Substitutions in a minibinder against a DUF1330 protein

The starting design is an 88-residue helical minibinder that lays its first helix across helices and strands of a DUF1330 domain-containing protein from Rhodobacterales. All structures here are predicted, and every outcome is computed from them rather than measured.

Target: MTAYAMVTITVTDPDKLAAYREVAGPAMAKHGVSPLAVSGDAQVIEGNGAAPNVTVILQFENREAALGWINDPEIAEVHKMRQAAGDSRIVLM

Starting design: SKRMQQLMENFIAFDIVLFKVEIRPFLKRNAKKAIKAAKKALKRVKEYRKLLKKLGIKSKLANKMLNDLEKFAKKELKEAKKEYKKLQ

Binder Phe11, Phe14, Val17, Leu18 and Val21 cover a largely nonpolar target surface that includes Met28, Pro35, Val38 and Val54. Around it, binder Glu22, Arg24 and Lys33 form salt bridges with target Arg21, Asp41 and Asp15, respectively. Each variant is built on and compared with the incumbent, the best design so far.

Problem: What does Asn10→Ile + Glu22→Met do?

Solution: The pair is predicted to destabilize the complex and is dropped. Ile10 rests against target Met28 and Pro35 but cannot keep asparagine's hydrogen bond to Ser34, while Met22 gives up the salt bridge to target Arg21. The binder also shifts, and its Phe11 loses its packing. Either lost polar link could be responsible.

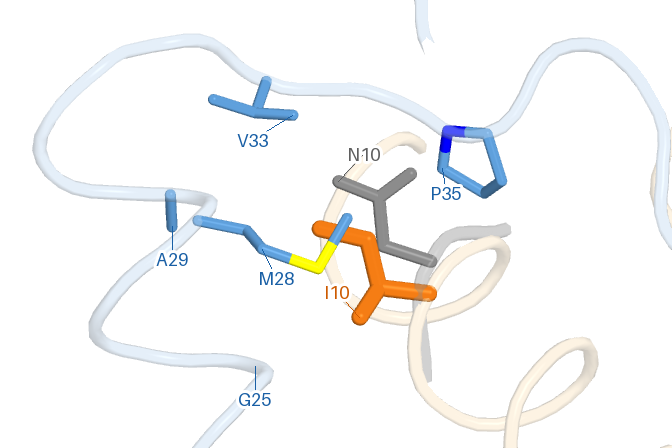
Asn10→Ile near target Met28 and Pro35, with the old binder laid onto the new pose, the old side chain gray, the new one orange and target residues blue. These views use one predicted model apiece and draw its polar contacts as dashes; some don't hold up in repeat predictions, and the text doesn't count them.

Problem: How does Arg24→His fare?

Solution: Predicted stability is about the same, and Arg24 stays. The shorter, mostly neutral histidine loses the salt bridge to target Asp41, which suggests that this bridge is dispensable here.

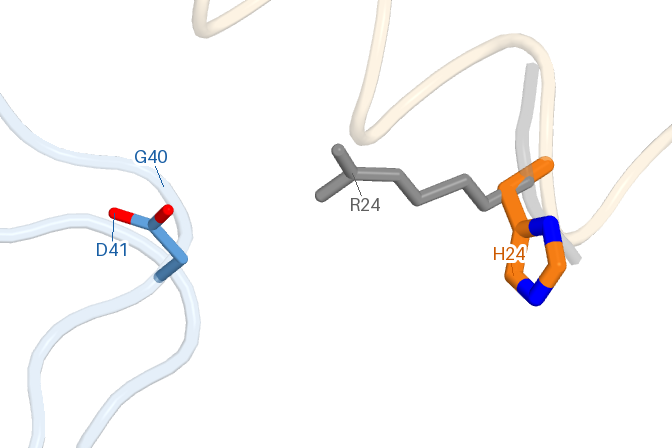
Arg24→His beside target Gly40 and Asp41.

Problem: What follows from Leu18→Phe?

Solution: The modelled complex is about as stable as before, so Leu18 remains. The ring keeps leucine's contacts with target Tyr20, Arg21 and Val54 and adds Ile9 and Leu17. The site seems to accept extra bulk without rewarding it.

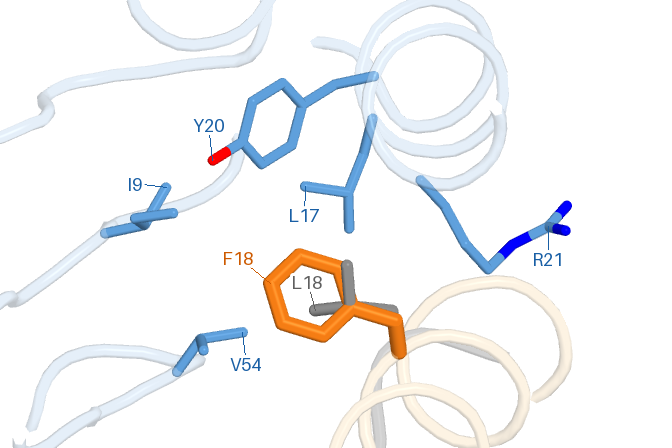
Leu18→Phe among target Ile9, Leu17, Tyr20, Arg21 and Val54.

Problem: What is the effect of Phe14→Ile?

Solution: It is predicted to destabilize the complex greatly and is discarded. Phe14, on the first helix, spans target Ala24, Met28 and Pro35, whereas isoleucine no longer reaches Ala24. Both are hydrophobic, so the ring's reach and flat shape probably matter.

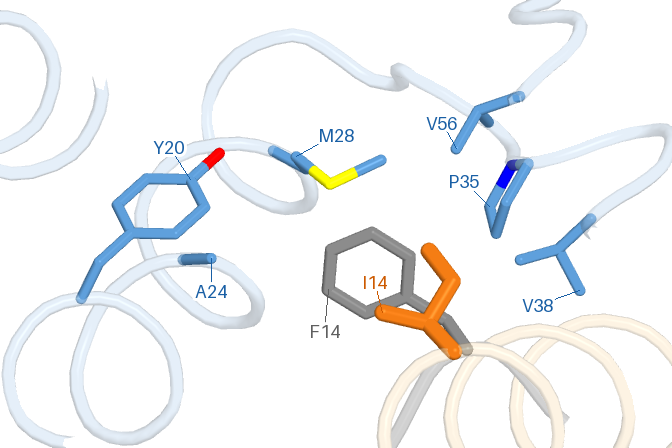
Phe14→Ile with target Ala24, Met28 and Pro35.

Problem: What happens with Phe14→Ile + Glu22→Phe?

Solution: Strong destabilization is predicted, and the incumbent stands. The variant cannot be placed reliably on the target, so its contacts are unknown. It removes both the ring that meets target Met28 and the charge that pairs with target Arg21, and the first substitution is already costly alone.

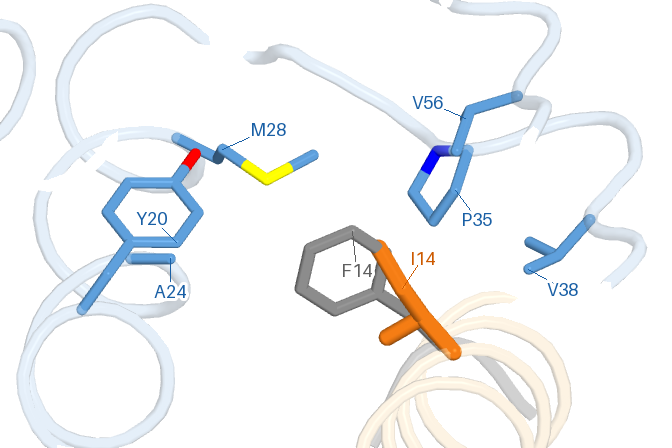
Phe14→Ile in the paired variant, with target Tyr20, Ala24, Met28 and Pro35.

Problem: How does Leu7→Tyr compare?

Solution: It leaves predicted stability essentially unchanged and is not kept. Tyrosine lies against target Ser34, as leucine does, and adds a hydrogen bond to the backbone of target Val33. At the interface edge, that bond may do little more than replace one to water.

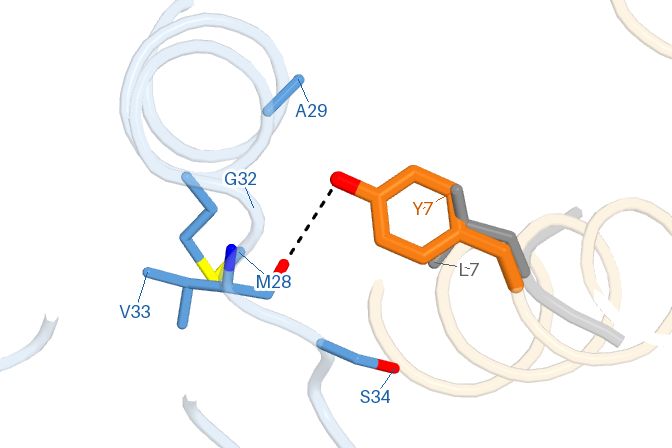
Leu7→Tyr next to target Val33 and Ser34.

Problem: What comes of Phe26→Met?

Solution: The substitution is predicted to be neutral, leaving the incumbent in place. Methionine covers target Pro14 and Asp15 as the ring does. Elsewhere, binder Asp15 gains a salt bridge to target Arg21 while binder Arg24 loses its own, changes that may offset each other.

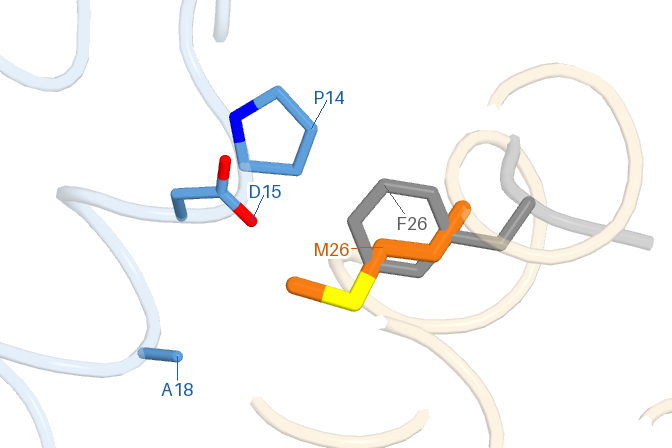
Phe26→Met by target Pro14, Asp15 and Ala18.

Problem: What does Asn10→Arg + Asp15→Ala do?

Solution: The pair is predicted to stabilize the complex, and this variant becomes the incumbent. Arg10 keeps the hydrogen bond to target Ser34 and the contact with Pro35, and its longer side chain also bonds to target Gln59 and lies along Leu36. Binder position 15 only grazes target Arg21 before and after. The contacts point toward arginine, but neither substitution is tested alone.

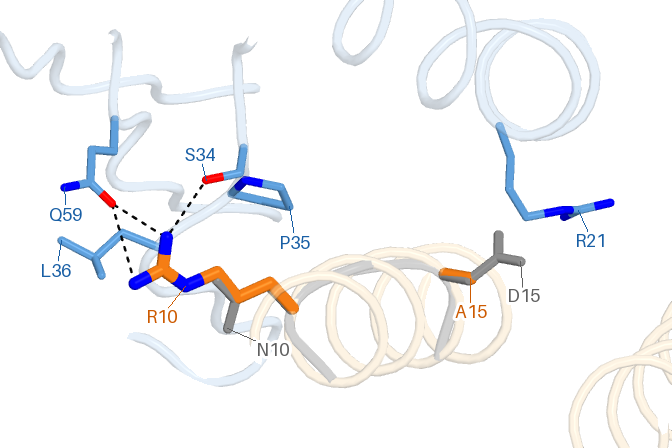
Asn10→Arg + Asp15→Ala with target Arg21, Ser34, Pro35, Leu36 and Gln59.

Problem: How does Glu22→Phe + Lys33→Tyr fare?

Solution: It is predicted to destabilize the complex sharply and is set aside. Phe22 merely brushes target Pro14 and Arg21, and Tyr33, on the second helix, finds no lasting partner. The salt bridges to target Arg21 and Asp15 both disappear, plausibly because uncharged rings cannot supply the opposite charges.

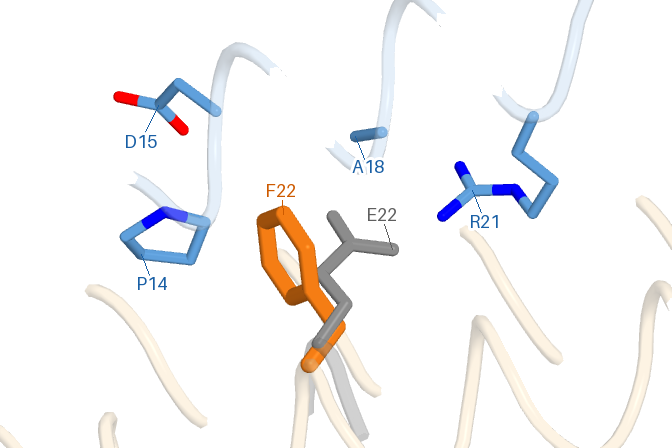
Glu22→Phe near target Pro14, Ala18 and Arg21.

Problem: What is the effect of Phe26→Leu?

Solution: Leucine is predicted to stabilize the complex and is carried forward. Phe26 touches target Pro14 in the incumbent, while Leu26 makes no consistent target contact, so the contacts do not explain the gain.

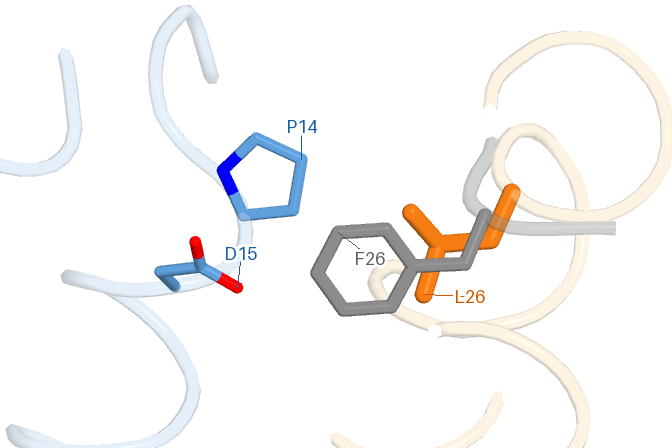
Phe26→Leu beside target Pro14 and Asp15.

Problem: What follows from Pro25→Glu?

Solution: It is predicted to stabilize the complex greatly and joins the incumbent. Pro25 has no persistent target contact at this stage, whereas glutamate meets target Pro14 and hydrogen-bonds to Asn53. Binder Leu26 and Arg29 also settle against target Pro14, and binder Arg24 bonds to the backbone of target Gly40. Proline lacks the amide hydrogen used in helical bonding, so a more regular first helix may contribute alongside the new contacts.

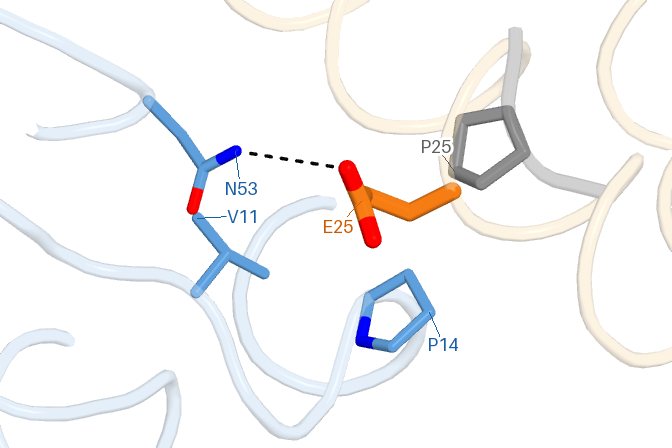
Pro25→Glu with target Val11, Pro14 and Asn53.

Problem: What happens with Phe14→Tyr + Glu22→Lys?

Solution: A large destabilization is predicted, and neither substitution is kept. Tyr14 hydrogen-bonds to target Tyr20 and retains much of the ring's packing, but leaves Ala24. Lys22 pairs with target Asp15 in place of Arg21. Burying a hydroxyl or placing a positive charge near that arginine could each be costly, and this variant cannot separate them.

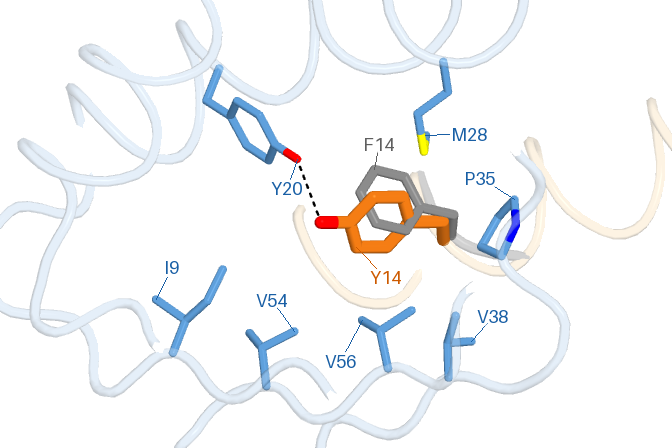
Phe14→Tyr among target Tyr20, Met28, Pro35, Val38 and Val56.

Problem: How does Arg10→Tyr + Phe19→Asp compare?

Solution: This pair is predicted to destabilize the complex, so the incumbent holds. Tyr10 still lies on target Pro35 and Leu36 but loses the hydrogen bonds to Ser34 and Gln59. Asp19 forms a salt bridge with target Arg21, which Phe19 simply leans on, yet binder Glu22 loses its bridge to that residue. The two acids may compete for one partner.

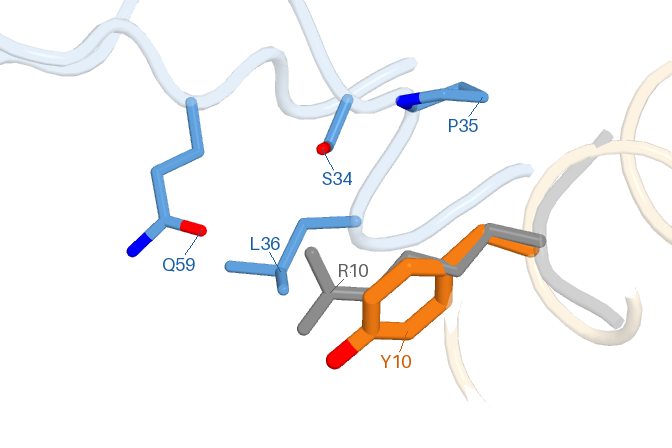
Arg10→Tyr by target Ser34, Pro35, Leu36 and Gln59.

Problem: What comes of Lys33→Gly?

Solution: Predicted stability hardly moves, and Lys33 stays. Glycine gives up both packing and a salt bridge with target Asp15. That pairing may be worth little, or new contacts, such as a hydrogen bond from binder Arg29 to the backbone of target Thr12, may compensate.

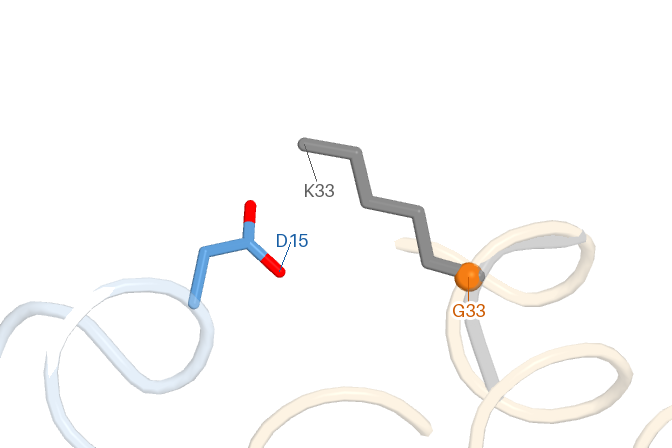
Lys33→Gly near target Asp15.

Problem: What does Lys40→Glu do?

Solution: It is predicted to be neutral and is not adopted. Lys40, on the second helix, sits near the similarly charged target Arg21. Glutamate removes that mismatch but scarcely reaches the arginine and forms no salt bridge.

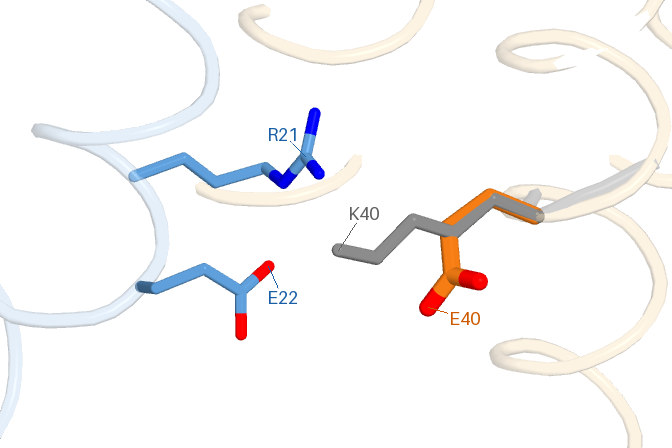
Lys40→Glu with target Arg21 and Glu22.

Problem: How does Lys40→Gln fare?

Solution: The complex is predicted to be about equally stable, so Lys40 remains. Glutamine removes the positive charge near target Arg21 and makes no regular contact. With positive, negative and neutral side chains faring alike, this position appears to matter little.

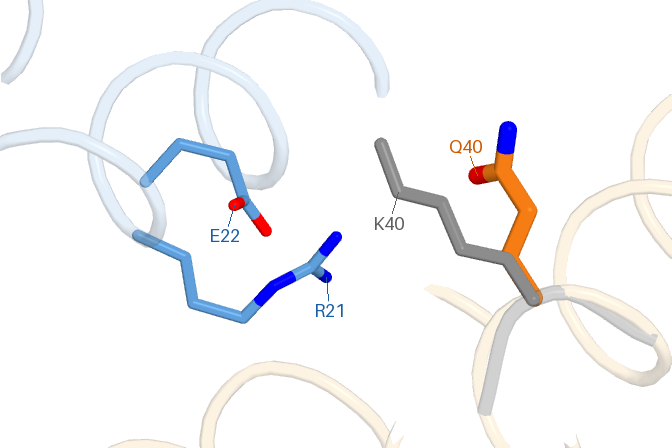
Lys40→Gln with target Arg21 and Glu22.

The best design overall carries Asn10→Arg + Asp15→Ala + Pro25→Glu + Phe26→Leu. Its interface is confidently modelled, and its complex is predicted to be far more stable than the starting one.

Final design: SKRMQQLMERFIAFAIVLFKVEIRELLKRNAKKAIKAAKKALKRVKEYRKLLKKLGIKSKLANKMLNDLEKFAKKELKEAKKEYKKLQ

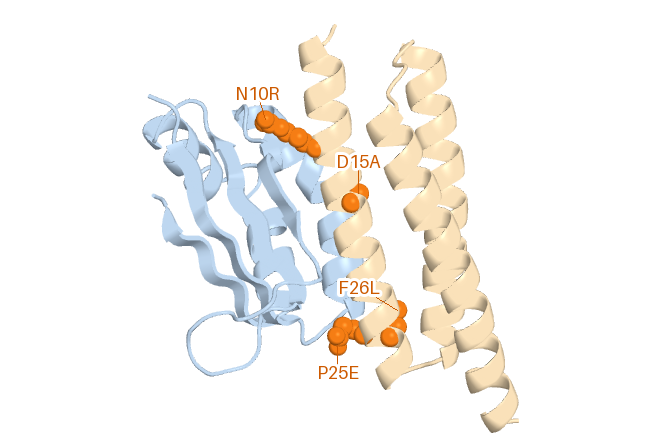
The final complex, with the target pale blue, the binder pale orange and side chains that differ from the start as orange spheres.

Against this target, the predictions favor a helix with a hydrophobic face made of binder Phe11, Phe14, Val17, Leu18 and Val21. Position 14 strongly prefers phenylalanine to isoleucine, while position 18 accepts leucine or phenylalanine. Farther along, glutamate is much better than proline at 25, and leucine is better than phenylalanine at 26.

Around that face, they favor binder Arg10 reaching target Ser34 and Gln59, tested together with binder Ala15, and binder Glu22 facing target Arg21. Every variant that replaces Glu22 is predicted to be less stable, although each carries a second substitution. The single substitutions tried at binder positions 7, 24, 33 and 40 make little difference. The changes to avoid are shrinking the ring at 14, restoring proline at 25 and, less certainly, giving up the hydrogen bonds at 10 or the negative charge at 22.